# Mutations in a minibinder against sarcosine oxidase subunit gamma

The target is sarcosine oxidase subunit gamma from Bordetella.

Target sequence: MLNEQKVVSPAPRHESPLTGIGQLLAEHGSPNGEFAVDARPQVGLCIFRASPEDAALHAAVASVMGIRLPLPPNTFTQGADVRAIWLGPDEWMLASAVWPARDMEARLRHALGPGHYSVVDVTSGYTSVTLSGRKAPLVLARGCPLDLSARAFAMGECAQSVCFKAPVIVCAGGSGIYELIIRRSFAEYVMLMLRDAYKPIQQADLRY

Starting binder sequence: MELSPRVRELLEELRRVLEEERDAWPRNERAFVIGQEIVEELDAELEVDAGPYTYIFRRGRLRIEPRRRR

Predicted structure:
Amino acid sequence: MLNEQKVVSPAPRHESPLTGIGQLLAEHGSPNGEFAVDARPQVGLCIFRASPEDAALHAAVASVMGIRLPLPPNTFTQGADVRAIWLGPDEWMLASAVWPARDMEARLRHALGPGHYSVVDVTSGYTSVTLSGRKAPLVLARGCPLDLSARAFAMGECAQSVCFKAPVIVCAGGSGIYELIIRRSFAEYVMLMLRDAYKPIQQADLRY
Amino acid sequence: MELSPRVRELLEELRRVLEEERDAWPRNERAFVIGQEIVEELDAELEVDAGPYTYIFRRGRLRIEPRRRR
Repeated sequence: MLNEQKVVSPAPRHESPLTGIGQLLAEHGSPNGEFAVDARPQVGLCIFRASPEDAALHAAVASVMGIRLPLPPNTFTQGADVRAIWLGPDEWMLASAVWPARDMEARLRHALGPGHYSVVDVTSGYTSVTLSGRKAPLVLARGCPLDLSARAFAMGECAQSVCFKAPVIVCAGGSGIYELIIRRSFAEYVMLMLRDAYKPIQQADLRY
Repeated sequence: MELSPRVRELLEELRRVLEEERDAWPRNERAFVIGQEIVEELDAELEVDAGPYTYIFRRGRLRIEPRRRR
């Protein structure tokens, strides 16, 4: 049962820099905004390599993907359809819930032509798990040693870490949203562990 | 700093991973696992230069920065 008149959305709905993640929270959050975890198979995941110094290339990528590749280390950028996650000075993951990797590759090759870059489809190896809700940092902290305080891990930052011993890249979406990029073989296990980690928190919170 | 034989072994494995694995995701993933073991053993932050990068290991986190010229 969905109660759309009672969904109290904070003012950020008009100013969210992470529109795709905000929509995910609205669609998959708990009825009281407490906690949700969802495995959304990425339709496409690509590793993109290119020179960080080629300004024309970066402008062309931004034009066709709707997102600038992040240059600051350990950050990601989010557009309507694509997230670009920094992996190194010349290497990014492009993740999309709507575009297959071959479509992303075709768009990039059409815009960039021949040149010194590469696009590699990695969709079959990875997926994402999204945590949302005001208890999401508490639940994630049960399996992830990353300091999740906003001071230590701000919106727009990403980090290599673990979640219940499975390696992950964690993206801080802000407002209680975290995306974990993880190998497909670990995703179901990690989701079950996160659901189990929420049970004690849920029980304690129900007493108030 | 004097290093235990175990930490020296882990550092050699870490350097090998950082130098030999060309793809960033598996490199960073494996490096994080090894680096966390070193950080835990030393109870200290670790920085390792490899190729064009500096890898900075803290408990629960790996940061990667362009290597500064010296």

All structures and outcomes described here are computed predictions, and none has been tested by experiment.

Round 1. Asp23Thr + Gly60Ala alters two loops of the starting binder, where Asp23 forms a salt bridge with target Arg49 and the Gly60 backbone hydrogen-bonds to target Ser161. With these mutations, the predicted association seems to deteriorate. No reliable pose emerges; the lost charge or a less flexible backbone at position 60 could be responsible.

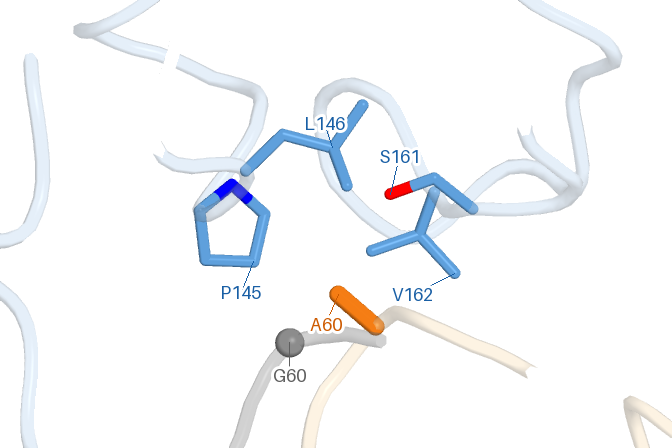
Gly60Ala near target Pro145, Leu146, Ser161 and Val162, with the old residue gray, the new one orange and the target residues blue. Only one of the repeated predictions is pictured each time, with dashes for its possible hydrogen bonds; the text counts only contacts that most of the models share.

Round 2. Leu62Ile changes a residue in the binder's third strand that rests against target Gln160 and shares a backbone hydrogen bond with it. Bearing this substitution, the binder is predicted to bind less strongly. Its placement is uncertain, but branching nearer the backbone may disturb the pairing.

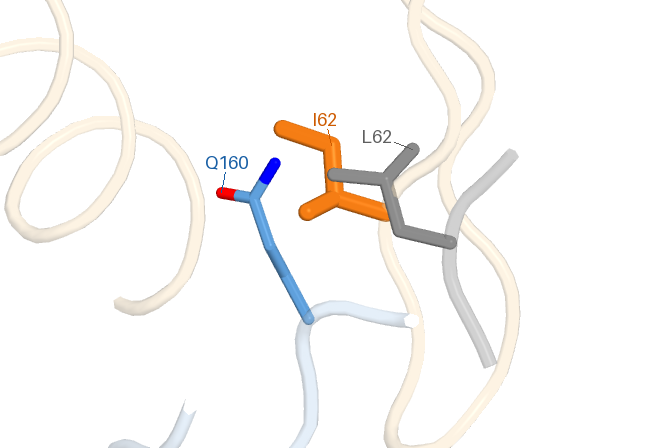
Leu62Ile beside target Gln160.

Round 3. Pro26Val + Leu62Tyr replaces a loop proline without a persistent target contact and the leucine paired with target Gln160. The combination is computed to be unfavorable for binding. No dependable contacts are available to distinguish a loosened loop from a poorly fitting tyrosine.

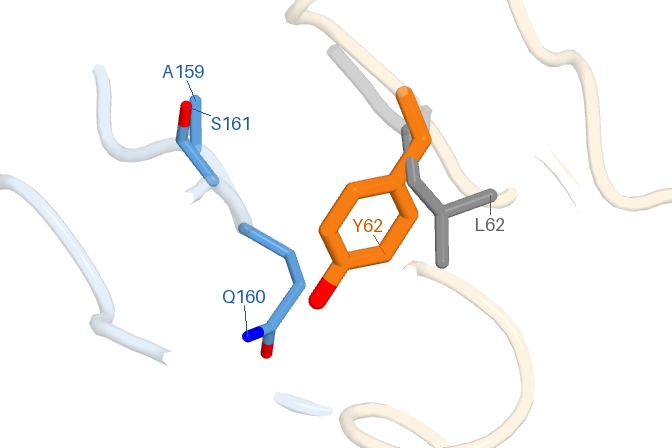
Leu62Tyr, overlaid on the earlier design's pose, near target Ala159, Gln160 and Ser161.

Round 4. Leu62Tyr alone replaces the same partner of target Gln160. With this mutation, the modelled association seems to weaken, so the loss does not require Pro26Val. The pose is unresolved, but the results for isoleucine and tyrosine together suggest that leucine's shape suits this site.

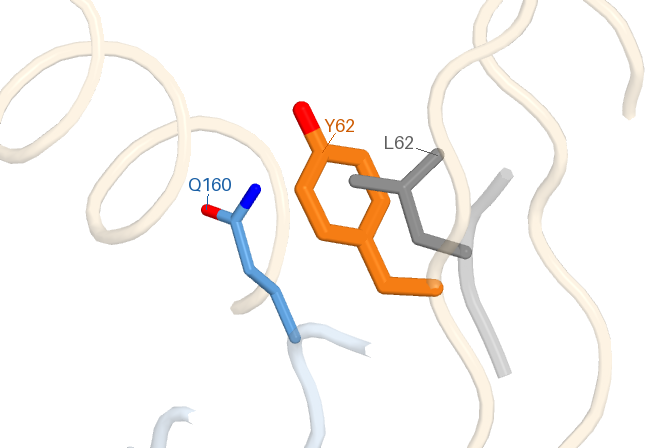
Leu62Tyr beside target Gln160.

Round 5. In Ala24Arg + Arg61Tyr, the original alanine touches target Leu87 and Glu91. Binder Arg61 lies against target Leu146 and Ala159, hydrogen-bonds to the Ala152 backbone and forms a salt bridge with Glu157. The doubly substituted binder is expected to bind less strongly. It cannot be placed reliably; crowding at position 24 and loss of the salt bridge are both plausible causes.

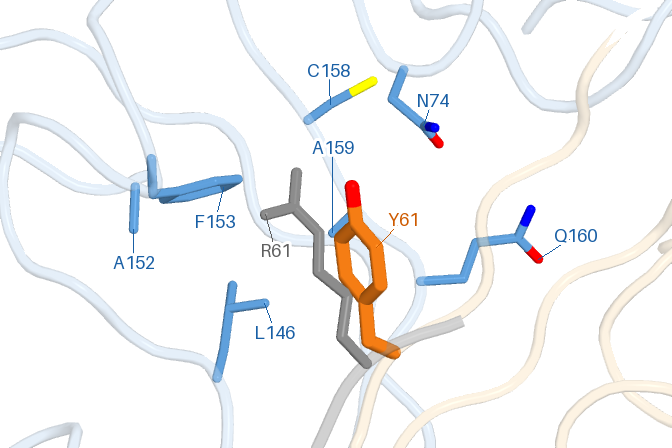
Arg61Tyr among target Asn74, Leu146, Ala152, Phe153 and Ala159.

Round 6. Phe32Tyr + Arg63Lys changes a phenylalanine in the second helix that covers target Gln160, Ser161 and Val162, and an arginine touching target Asn74. The pair is predicted to be unfavorable for binding. No clear pose results. The added hydroxyl may lack room, although the lysine could also contribute.

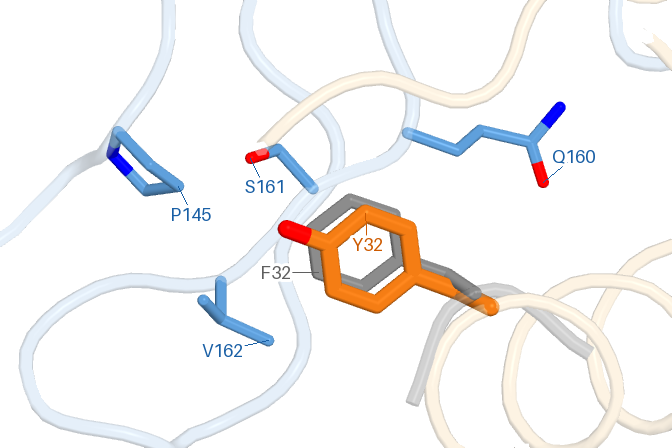
Phe32Tyr near target Pro145, Gln160, Ser161 and Val162.

Round 7. Arg22Glu + Glu29Trp replaces an arginine whose backbone hydrogen-bonds to target Arg49, and a glutamate that touches target Pro167 and forms a salt bridge with Arg183. With both mutations, the computed association seems to deteriorate, leaving the starting design as the running best. The geometry is uncertain, but a bulky, neutral tryptophan cannot preserve the salt bridge, which may explain part of the loss.

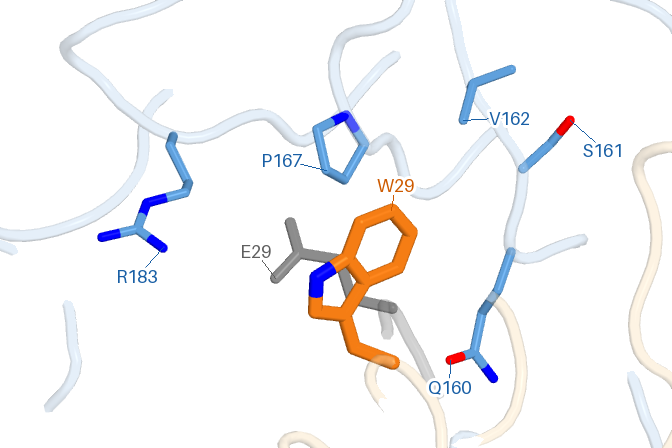
Glu29Trp near target Gln160, Val162, Pro167 and Arg183.

Round 8. Trp25Ile + Arg61Tyr removes a loop tryptophan that contacts target Met93, Tyr126, Ile169 and Ile181 and hydrogen-bonds to Tyr126, along with the arginine paired with target Glu157. Bearing these substitutions, the binder is predicted to bind more strongly and becomes the running best. The pose shifts: Ile25 meets target Ile47 and Val120, while Tyr61 retains only target Leu146. Binder Ala24 gains a backbone hydrogen bond to target Arg49, Pro26 reaches target Ile47, and Arg27 forms a salt bridge with target Asp90. Some packing against target Glu91, Gln160 and Pro167 is lost. The smaller isoleucine may let the loop settle differently, though neither mutation is tested alone.

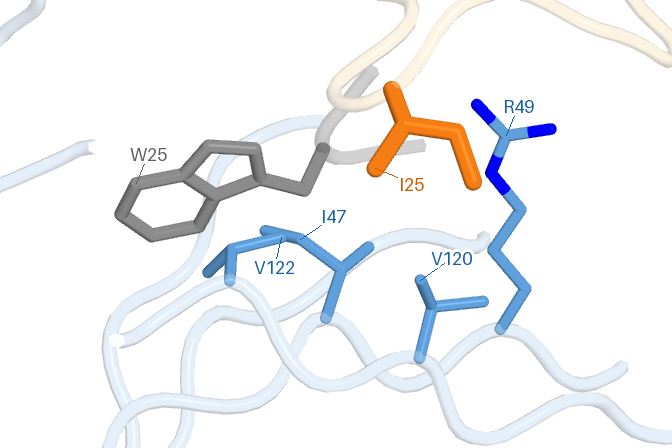
Trp25Ile near target Ile47, Arg49, Val120 and Val122, with the old binder overlaid on the new pose.

Round 9. Arg27Met replaces the arginine that now pairs with target Asp90, hydrogen-bonds through its backbone to target Glu91 and lies against the like-charged target Arg49. The mutation is predicted to be highly unfavorable for binding. No trustworthy pose remains, suggesting that a polar partner for Asp90 matters more than relief of the charge repulsion.

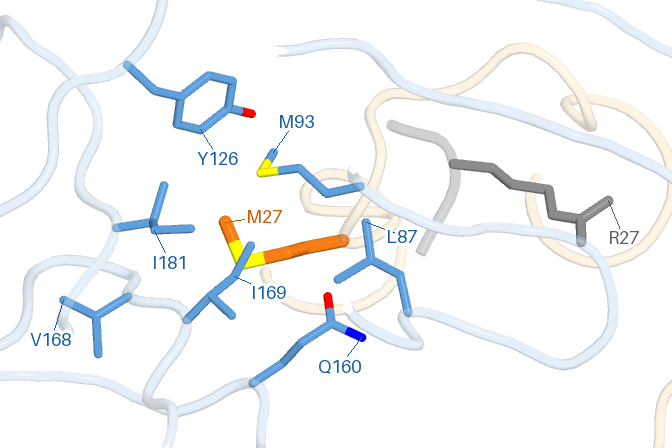
Arg27Met, overlaid on the earlier design's pose, with target Leu87, Met93, Tyr126, Ile169 and Ile181.

Round 10. Val17Ala + Tyr61Arg shortens a first-helix residue with no lasting target contact and reverts the tyrosine touching target Leu146. With these mutations, the predicted association seems to improve, and both are carried forward. In a shifted pose, Arg61 contacts target Leu146, Phe153 and Ala159 and recovers its bonds to the Ala152 backbone and Glu157. Binder Ala24 trades target Arg49 for Leu87 and Glu91, while Ile25 loses target Val120 and Pro26 loses target Ile47. The restored polar bonds probably help, but an indirect effect of Ala17 cannot be excluded.

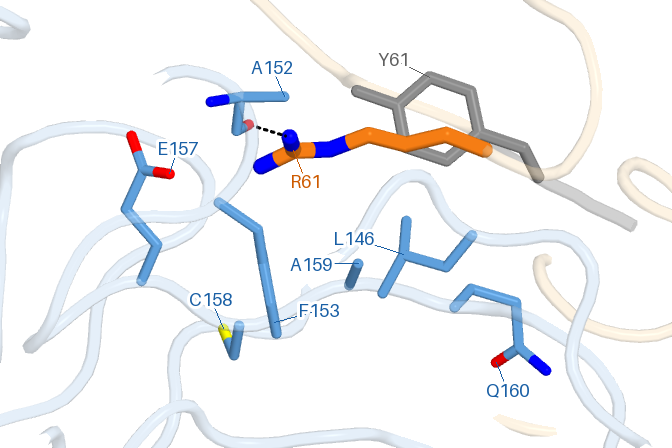
Tyr61Arg among target Leu146, Ala152, Phe153, Glu157 and Ala159.

Round 11. Asp23Thr + Asn28Leu changes an aspartate that only grazes target Glu91 and an asparagine hydrogen-bonded to the backbone of target Leu87. Bearing both substitutions, the binder is expected to bind far less strongly. Its position is poorly defined. Leucine's side chain cannot form the hydrogen bond, but Asp23Thr, also present in round 1, may share the responsibility.

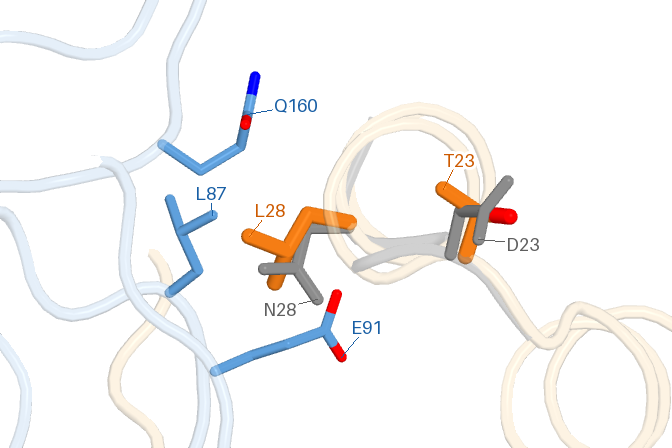
Asp23Thr + Asn28Leu, overlaid on the earlier design's pose, near target Leu87, Glu91 and Gln160.

Round 12. Glu29Leu + Ile64Glu replaces the glutamate at target Pro167 and Arg183, and an isoleucine that touches target Trp86 and makes a backbone hydrogen bond to Asn74. The pair is computed to be very unfavorable for binding. No credible pose is found. Removing a salt bridge and placing a charge against a hydrophobic surface could each be costly.

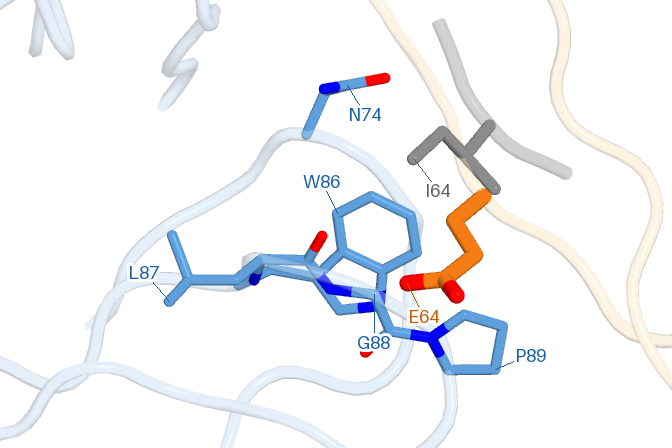
Ile64Glu near target Asn74, Trp86 and Pro89.

Round 13. Glu29Ser + Glu65Gly changes the same partner of target Arg183 and a strand residue in marginal contact with target Pro73. With these mutations, the modelled association seems to deteriorate sharply. The new contacts are uncertain, but serine forfeits the salt bridge and glycine may destabilize the strand.

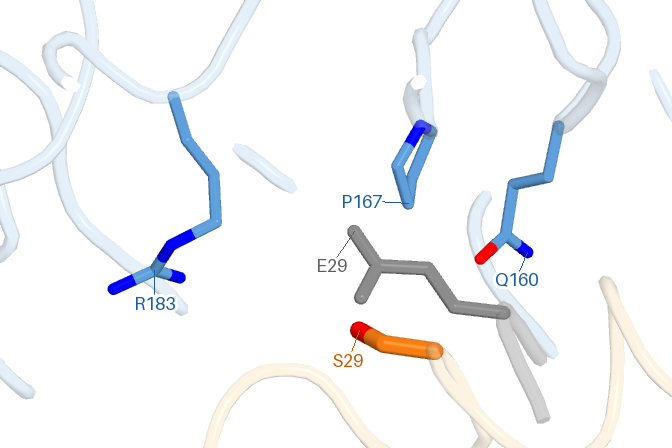
Glu29Ser near target Gln160, Pro167 and Arg183.

Round 14. Phe32Val replaces the ring lying across target Gln160, Ser161 and Val162. Bearing this substitution, the binder is predicted to bind far more strongly and becomes the running best. Val32 still touches Gln160 and Ser161. Binder Ala24, Ile25 and Pro26 regain target Arg49, Val120 and Ile47, respectively. Binder Arg22 loses its bond to Arg49, and Ala24 gives up target Leu87 and its bond to Glu91. Since valine gains no partner itself, its smaller size probably lets the helix and loop seat better.

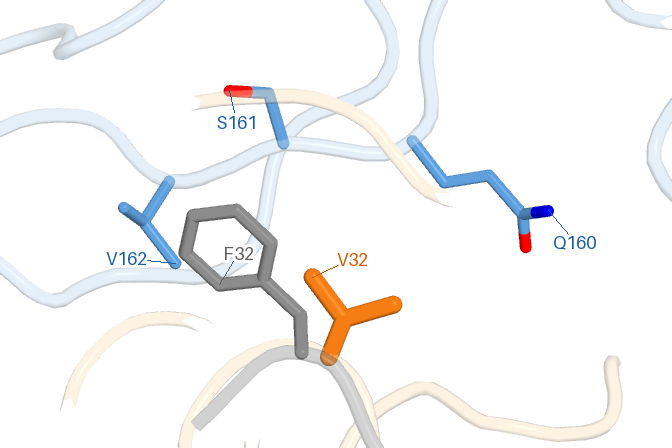
Phe32Val beside target Gln160, Ser161 and Val162.

Round 15. Glu29Gln + Val33Lys changes the glutamate now bonded to target Tyr126 and Arg183, and a valine resting on target Val162 and Pro167. The combination is predicted to be unfavorable for binding. Gln29 touches only Pro167, and Lys33 hydrogen-bonds to the backbone of target Lys165. The loop exchanges its recently regained contacts for others with target Leu87, Glu91 and Tyr126. These apparently do not offset the lost salt bridge and hydrophobic packing.

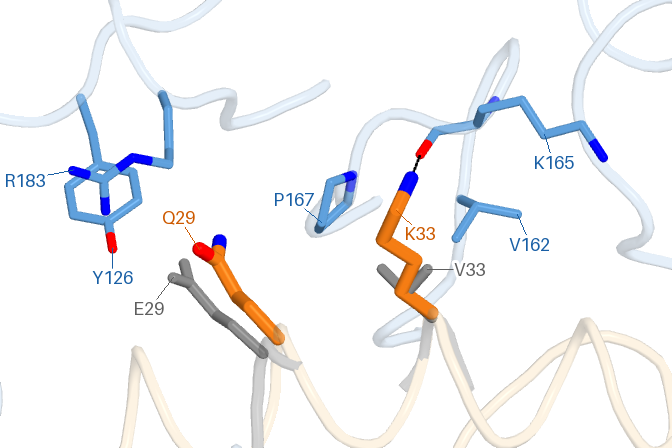
Glu29Gln + Val33Lys among target Tyr126, Val162, Lys165, Pro167 and Arg183.

Round 16. Arg27Gln + Ile64Val replaces the arginine engaging target Arg49, Asp90 and Glu91, and the isoleucine against target Trp86 and Pro89. With these mutations, the predicted association seems to hold, and the running best is unchanged. Gln27 hydrogen-bonds to Asp90 and Glu91, binder Tyr53 gains a hydrogen bond to Asp90, and Val64 keeps only Pro89. Unlike methionine, glutamine may compensate for the salt bridge through hydrogen bonding, although opposing effects of the two mutations could also cancel.

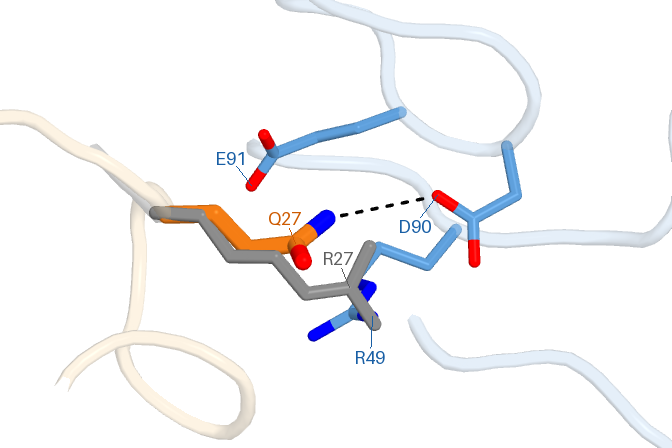
Arg27Gln beside target Arg49, Asp90 and Glu91.

The best design overall comes from round 14 and carries Val17Ala + Trp25Ile + Phe32Val. Its interface is confidently modelled, and it is predicted to bind far better than the starting design.

Final binder sequence: MELSPRVRELLEELRRALEEERDAIPRNERAVVIGQEIVEELDAELEVDAGPYTYIFRRGRLRIEPRRRR

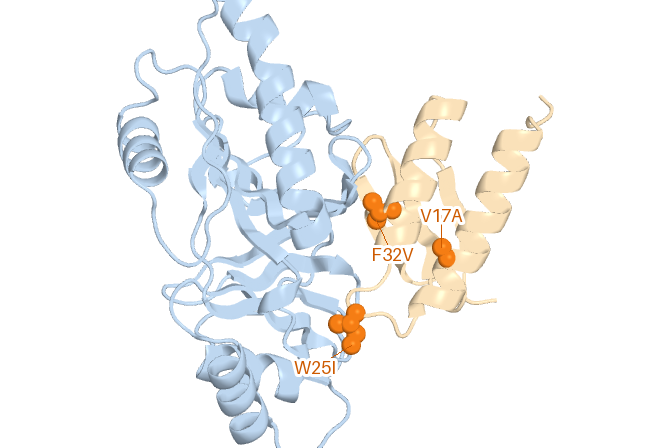
The final complex, with the target pale blue, the binder pale orange and the side chains that differ from the start as orange spheres.

For this target, the predictions favor compact hydrophobic side chains in the binder's central loop and second helix. The clearest case is Val32 against target Gln160 and Ser161. Ile25 and Pro26 at target Ile47, and Val33 at target Val162 and Pro167, fit this picture, though they are varied only alongside other mutations. In the third strand, the predictions favor leucine at 62 and, less certainly, an aliphatic residue at 64 near target Trp86 and Pro89.

Around this packing, the preferred polar residues are glutamate at 29 for target Arg183, arginine or possibly glutamine at 27 for target Asp90 and Glu91, and arginine at 61 reaching the backbone of target Ala152. Single mutations argue against phenylalanine at 32, methionine at 27, and isoleucine or tyrosine at 62. Paired mutations suggest also avoiding the loss of Glu29, since every variant lacking it is predicted to bind less strongly, and more tentatively the loss of Asp23, Asn28 or Gly60.